Interviewer: The target is the biofilm growth-associated repressor from Kushneria: MNARTIFILDDHSAIDGQHDHEVTIFRAMAHPDRYRVLKILAAEGEMQVGQINEWIALGQSALSQNLKVLRDAGLVDTRRESQRIYYSFRKSQGASLPQSVAELFG

The starting nanobody is: QVQLQESGGGLVQAGGSLRLSCAASGSTSGISAMGWYRQAPGKEREFVAGILVVGVTSYADSVKGRFTISRDNAKNTVYLQMNSLKPEDTAVYYCAVSDRGSGPYPFRSPRGPNYWGQGTQVTVSS

This is the structural model for those sequences.
């Protein structure tokens, strides 16, 4: 087994994992309503679905589906308090994006 | 505590325009939504328009297309441009502001806002 082969394989695996992670995030953000939800949560903090829905022109079922897409991509967290569910933006999920975007456009 | 100072009300003919302003002062760093409610004589106070720090807006159906809300975050001031005014727009208009994370009620509910202005009269003559 070649040490360079192992190193290259490990390098490629780490790079491939980062690209897959970033594509997952970009795919989840590639919708006007989902992007707007993230901007609202980033600025406002935790919100219940009803609070989000007053600012997003979607039915509650459609909004809940879009929140699920964001949650599955790791971009929003939920916190349950009694019968209430609070959504928040998980900024750390995209920590590598500023550098990656700058490398593409810069 | 947040203090609100409204201005810009008055008397106008149907079809005319008015621009309302509301400046927030005091403990303003936690402000979330800013907006306007109105109350006509004998009626309950109703939501007119709201705007978040990031510029996302919400309007009552009765004013969509005629009213435009905006805010200047540096001045903590919210504006309501009212065009194509109708006699049924006659009311006392109240500036309303909510804090981030306060209470469970949406801004569109009268129980949502934490702070209220004293109101400014808008009268639209036919």
């Amino acid at each position: 087994m070649n040490a360079r082969t192992i190193f290259i394989l490990d390098d490629h695996s780490a790079i491939d994992g980062q690209h897959d992670h970033e594509v997952t995030i970009f795919r989840a953000m590639a919708h006007p309503d989902r992007y707007r939800v993230l901007k609202i949560l980033a600025a406002e903090g935790e919100m219940q679905v009803g609070q989000i829905n007053e600012w997003i022109a979607l039915g509650q079922s459609a909004l809940s589906q879009n929140l699920k897409v964001l949650r599955d991509a790791g971009l929003v967290d939920t916190r349950r308090e009694s019968q209430r569910i609070y959504y928040s933006f998980r900024k750390s999920q995209g920590a590598s994006l500023p550098q990656s975007v700058a490398e593409l456009f810069g | 505590q947040v203090q609100l100072q409204e201005s810009g009300g008055g008397l106008v003919q149907a079809g005319g325009s008015l621009r309302l302003s509301c400046a927030a002062s005091g403990s303003t760093s936690g402000i979330s939504a800013m907006g306007w409610y109105r109350q006509a004589p004998g009626k309950e106070r109703e939501f007119v328009a709201g705007i978040l720090v990031v510029g996302v807006t919400s309007y009552a159906d009765s004013v969509k297309g005629r009213f435009t809300i905006s805010r200047d975050n540096a001045k903590n001031t919210v504006y309501l441009q009212m065009n194509s005014l109708k006699p049924e727009d006659t009311a006392v208009y109240y500036c309303a502001v909510s804090d981030r994370g306060s209470g469970p009620y949406p801004f569109r509910s009268p129980r949502g806002p934490n702070y209220w202005g004293q109101g400014t009269q808008v009268t639209v003559s036919s």

Where do they meet?

Designer: On a mostly helical patch. Numbering sequentially along each chain, the binder's CDR2 residues Leu52 and Val56 lie against the target's Ile40 and Trp55. Binder Ser32 hydrogen-bonds to target Glu44, while binder Ser58, Phe107 and Arg108 hydrogen-bond to target Glu54. All structures and binding effects here are predictions and may be mistaken.

Interviewer: What does the swap L52F do?

Designer: The predicted effect is strongly negative. Leu52 touches the target's Ile40, Glu44 and Trp55, but with phenylalanine there is no reliable pose, so the contacts cannot tell us why.

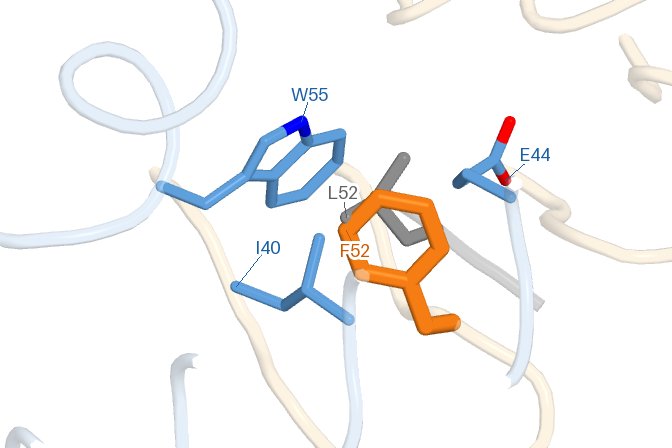
L52F beside target Ile40, Glu44 and Trp55, with the old side chain gray, the new one orange and target residues blue. Throughout, dashed lines are the polar contacts of just the one model drawn; some don't hold up in repeat predictions, and the text doesn't count them.

Interviewer: And L52Q+R100L+F107M?

Designer: This variant is expected to hurt badly, and its position on the target is uncertain. It puts a polar amide against target Ile40 and Trp55, removes the CDR3 arginine beside Glu44, and takes an aromatic ring away from Trp55. Any of these could matter.

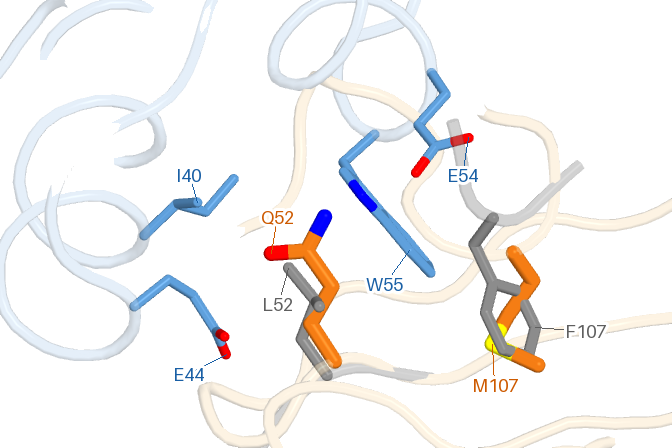
L52Q and F107M laid onto the earlier design's pose, near target Ile40, Glu44, Glu54 and Trp55.

Interviewer: What about L52F+S98R+P106F?

Designer: The predicted effect is positive, making this the best design so far. Phe52 keeps leucine's contacts and adds target Ala43 and Met47. In CDR3, Arg98 forms a salt bridge with target Glu44, where serine had no stable contact. Pro106 only grazed target Glu54, whereas Phe106 rests on Gly50, Gln51 and Glu54. Since L52F alone fares poorly, its effect seems to depend on its companions.

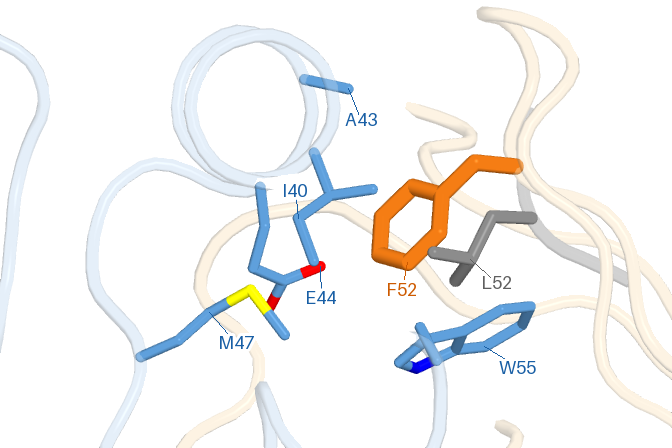
L52F among target Ile40, Ala43, Glu44, Met47 and Trp55.

Interviewer: Building on that, T57M+R98K+P104Y?

Designer: The prediction is essentially unchanged, so these swaps are not kept. Lys98 preserves the salt bridge to target Glu44, suggesting that either positive side chain can serve. Met57, like threonine, only brushes target Trp55. Tyr104 trades proline's contact with target Arg84 for glancing ones with Gln48, Gln51 and Tyr86.

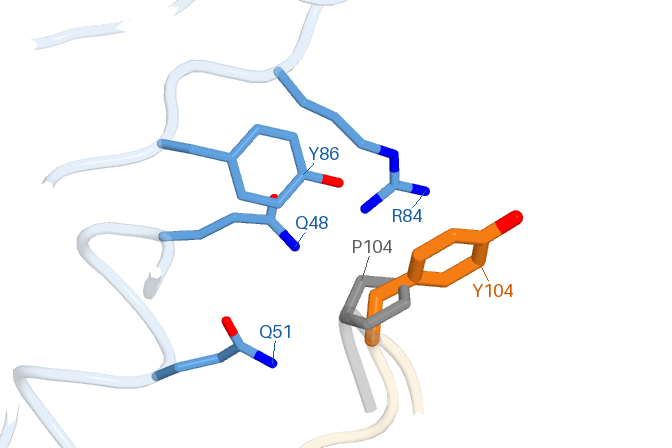
P104Y with target Gln48, Gln51, Arg84 and Tyr86.

Interviewer: How does S58N+G101D+F107L fare?

Designer: It is expected to hurt a great deal. Asn58 and Leu107 retain their predecessors' contacts with target Glu54 and Trp55. But Gly101 used its backbone to hydrogen-bond to target Glu44, and Asp101 loses that hold. Binder Gly103 and Pro104 also let go of target Gln51 and Arg84. A side chain at 101 may disturb the loop, though this variant does not isolate it.

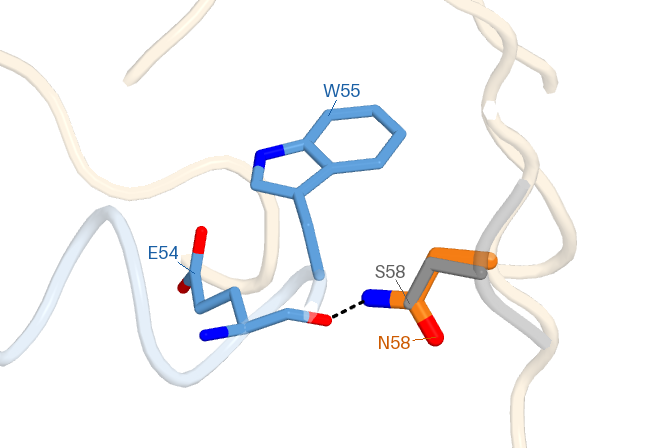
S58N next to target Glu54 and Trp55.

Interviewer: And V54T+R98I+R108N?

Designer: Strongly negative in the prediction, with no dependable pose. Binder Val54 sat against target Lys39 and Ala43, Arg98 paired with target Glu44, and Arg108 lay on target Glu54. Removing two positive charges beside glutamates is a plausible cause.

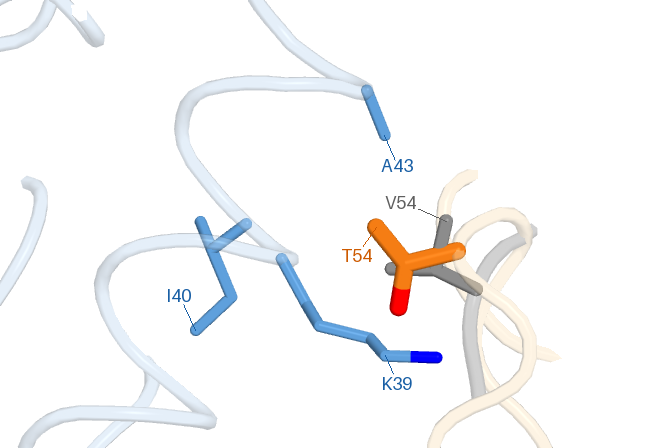
V54T near target Lys39, Ile40 and Ala43.

Interviewer: What happens with T28I alone?

Designer: It is expected neither to help nor to hurt, and is left behind. Neither side chain at this CDR1 position makes lasting contact with the target.

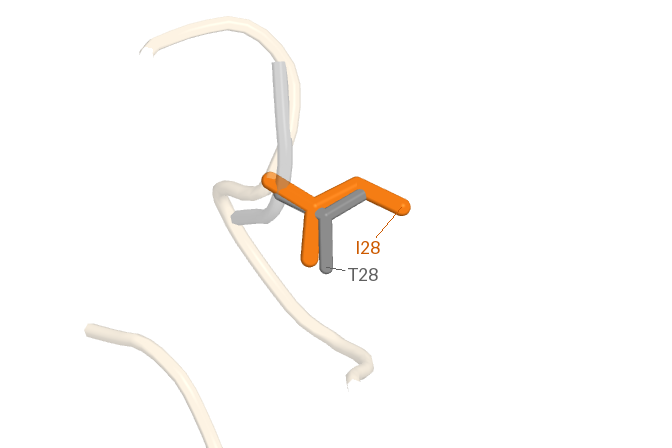
T28I, with no target residue close enough to draw.

Interviewer: Then G30S+V54T+Y105P?

Designer: This is expected to help and becomes the best design so far. Thr54 is about valine's size but has a hydroxyl. It stays against target Lys39 and hydrogen-bonds to that residue's backbone. Position 30 remains out of contact, and Pro105 gives up tyrosine's backbone bond to target Gln51. Binder Phe106 now reaches target Glu44 and Met47, and Val56 reaches Lys39, although a few other contacts disappear. Proline may reshape CDR3, but no single swap can take the credit.

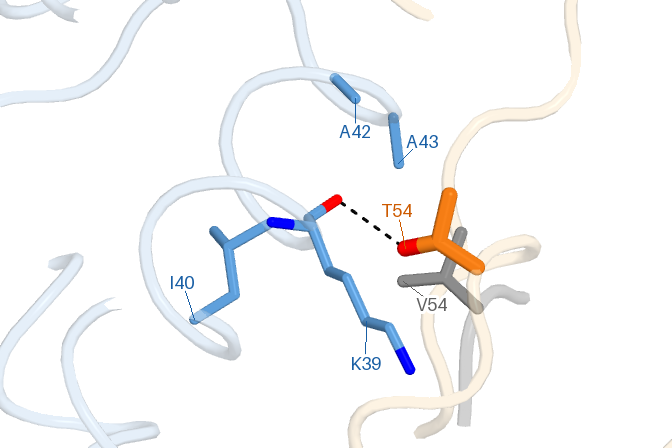
V54T with target Lys39, Ile40, Ala42 and Ala43.

Interviewer: From there, T54N+R100F+R108F?

Designer: The predicted effect is sharply negative, and no convincing pose emerges. All three original residues hydrogen-bond to the target's backbone: Thr54 at Lys39, Arg100 at Ala43 and Arg108 at Glu54. Phenylalanine side chains cannot donate such bonds, which may be part of the cost.

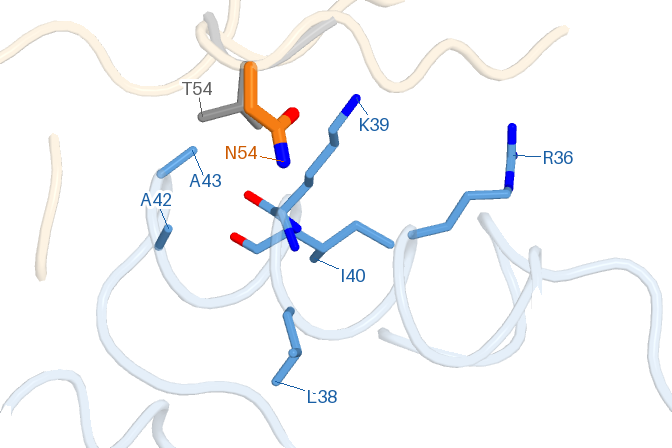
T54N laid onto the earlier design's pose, near target Arg36, Lys39, Ile40 and Ala43.

Interviewer: What about T54I+R98Y+R108E?

Designer: It is expected to hurt severely, again without a trustworthy pose. Ile54 lacks the hydroxyl, Tyr98 cannot form a salt bridge with target Glu44, and Glu108 would bring negative charge toward target Glu54. Their contributions cannot be separated.

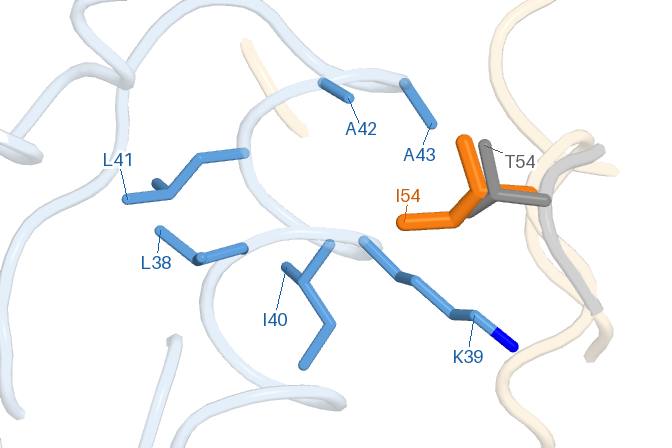
T54I laid onto the earlier design's pose, near target Lys39, Ile40, Ala42 and Ala43.

Interviewer: And F52L+P104D+F106L?

Designer: The predicted effect is about neutral, so the best design so far stands. Leu52 still touches target Ile40, Ala43 and Trp55 but loses Met47. Leu106 leaves target Glu44 and Met47, lying on Gln51 and Glu54. Asp104 replaces proline's faint contacts with a salt bridge to target Arg84 and a hydrogen bond to Gln48, while binder Gly101 and Arg108 lose backbone bonds to the target. Gains and losses may cancel.

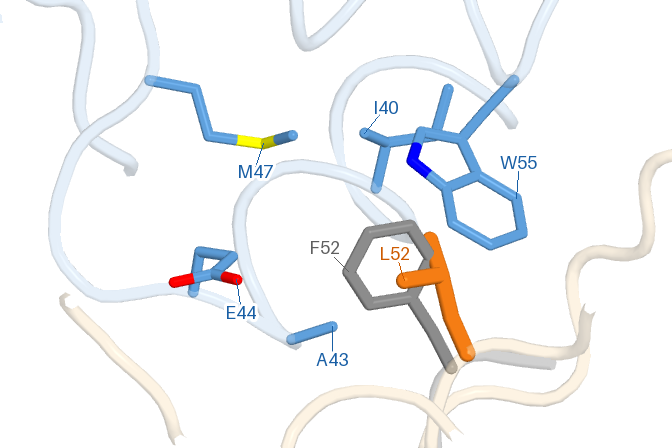
F52L among target Ile40, Ala43, Glu44, Met47 and Trp55.

Interviewer: What does N114D do?

Designer: It is expected to hurt. This CDR3 position has no stable target contact before or after. Binder Pro104 gains some packing on target Tyr86, which does not explain the decline.

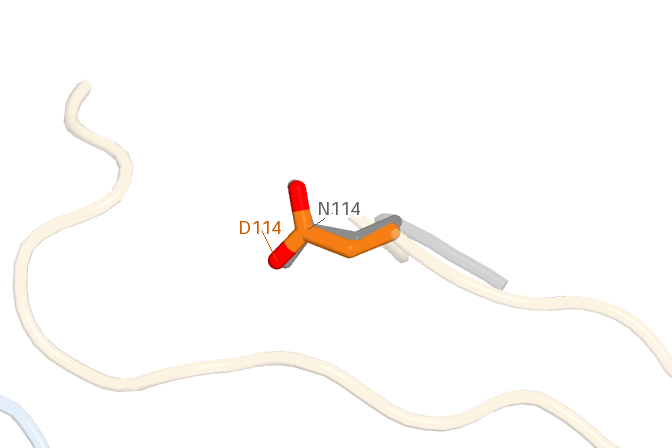
N114D, with no target residue near enough to show.

Interviewer: And S109D?

Designer: The predicted effect is positive, and this is now the best design so far. Neither serine nor aspartate at this CDR3 position holds onto the target. Binder Arg100 ends up near target Lys91, but like charges should repel, so the contacts do not account for the gain.

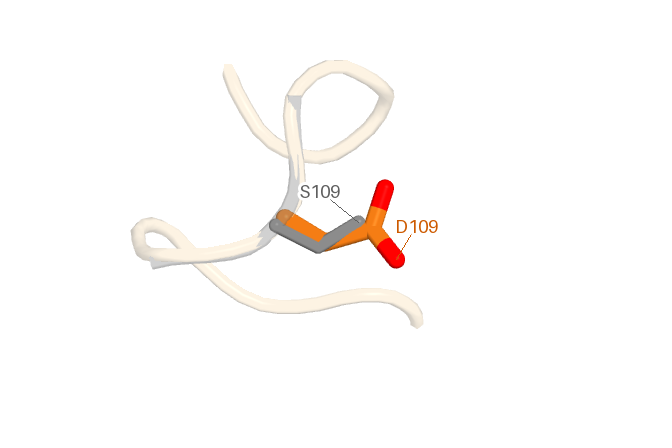
S109D, with no target residue within drawing range.

Interviewer: How about F52R+S58M+P104L?

Designer: A large negative effect is predicted, with no settled pose. Arg52 would put a charge against the target's nonpolar Ile40, Ala43 and Trp55, and Met58 removes the hydroxyl of a serine bonded to target Glu54's backbone. Both look likelier causes than replacing Pro104, which hardly reaches target Tyr86.

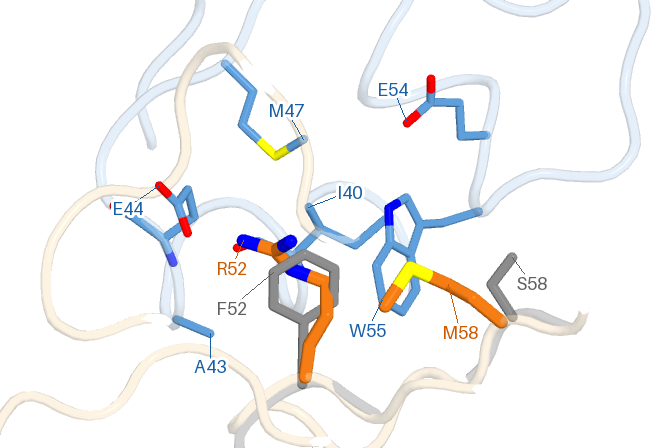
F52R and S58M laid onto the earlier design's pose, near target Ile40, Ala43, Glu54 and Trp55.

Interviewer: And V56I+P105S+F106Y?

Designer: That is expected to hurt considerably. Ile56 keeps target Arg36, Ile40 and Trp55 but loses Lys39. Ser105 gains a backbone bond to target Gln51, while Tyr106 moves from Glu44 and Met47 toward Gly50 and Glu54. Binder Thr54 and Arg100 lose bonds to the backbone of target Lys39 and Ala42. Together these modest swaps seem to shift both loops.

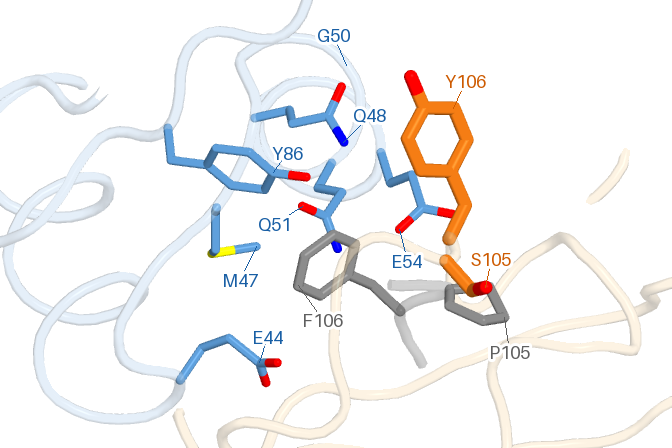
F106Y and P105S with target Glu44, Met47, Gly50, Gln51 and Glu54.

Interviewer: What about G101L?

Designer: Its predicted effect is negative. Gly101's backbone bond to target Glu44 vanishes, as does neighboring Arg100's bond to target Ala42. Aspartate at 101 also loses contact, which suggests that the loop needs glycine's small size or flexibility here.

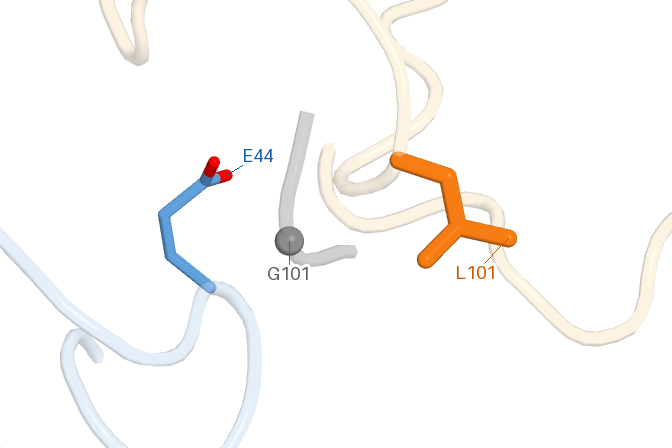
G101L beside target Glu44.

Interviewer: Which design comes out best overall?

Designer: The one carrying G30S+L52F+V54T+S98R+Y105P+P106F+S109D. It is predicted to be far better than the start, with a confidently modelled interface.

Its sequence is: QVQLQESGGGLVQAGGSLRLSCAASGSTSSISAMGWYRQAPGKEREFVAGIFVTGVTSYADSVKGRFTISRDNAKNTVYLQMNSLKPEDTAVYYCAVRDRGSGPPFFRDPRGPNYWGQGTQVTVSS

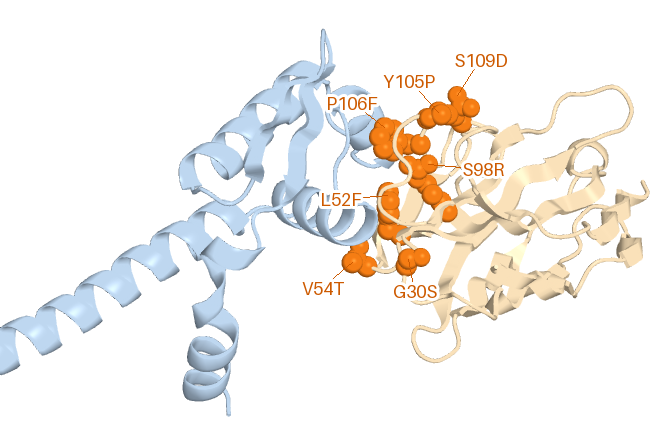
The final complex, with the target pale blue, the binder pale orange and side chains that differ from the start as orange spheres.

Interviewer: So what does this target want from a binder?

Designer: The predictions favor nonpolar cover for the target's Ile40 and Trp55. Binder Phe52 and Val56 touch both, Phe107 adds to Trp55, and Phe106 covers nearby Met47. Leucine at 52 and 106 is tolerated in one combination, so context matters.

Around that core, they favor positive side chains facing the target's glutamates: arginine or lysine at binder position 98 for Glu44, and arginine at 108 for Glu54. Binder Ser32 also bonds to target Glu44, while Thr54, Ser58, Arg100, Gly101 and Arg108 hydrogen-bond to the target's backbone. Asp109 is favored for reasons the contacts leave open.

They disfavor replacing binder Gly101 or putting aspartate at 114. Variants with polar or charged residues at 52, or without the positive charge at 98, 100 or 108, also fare badly in the predictions, though those swaps always come with others.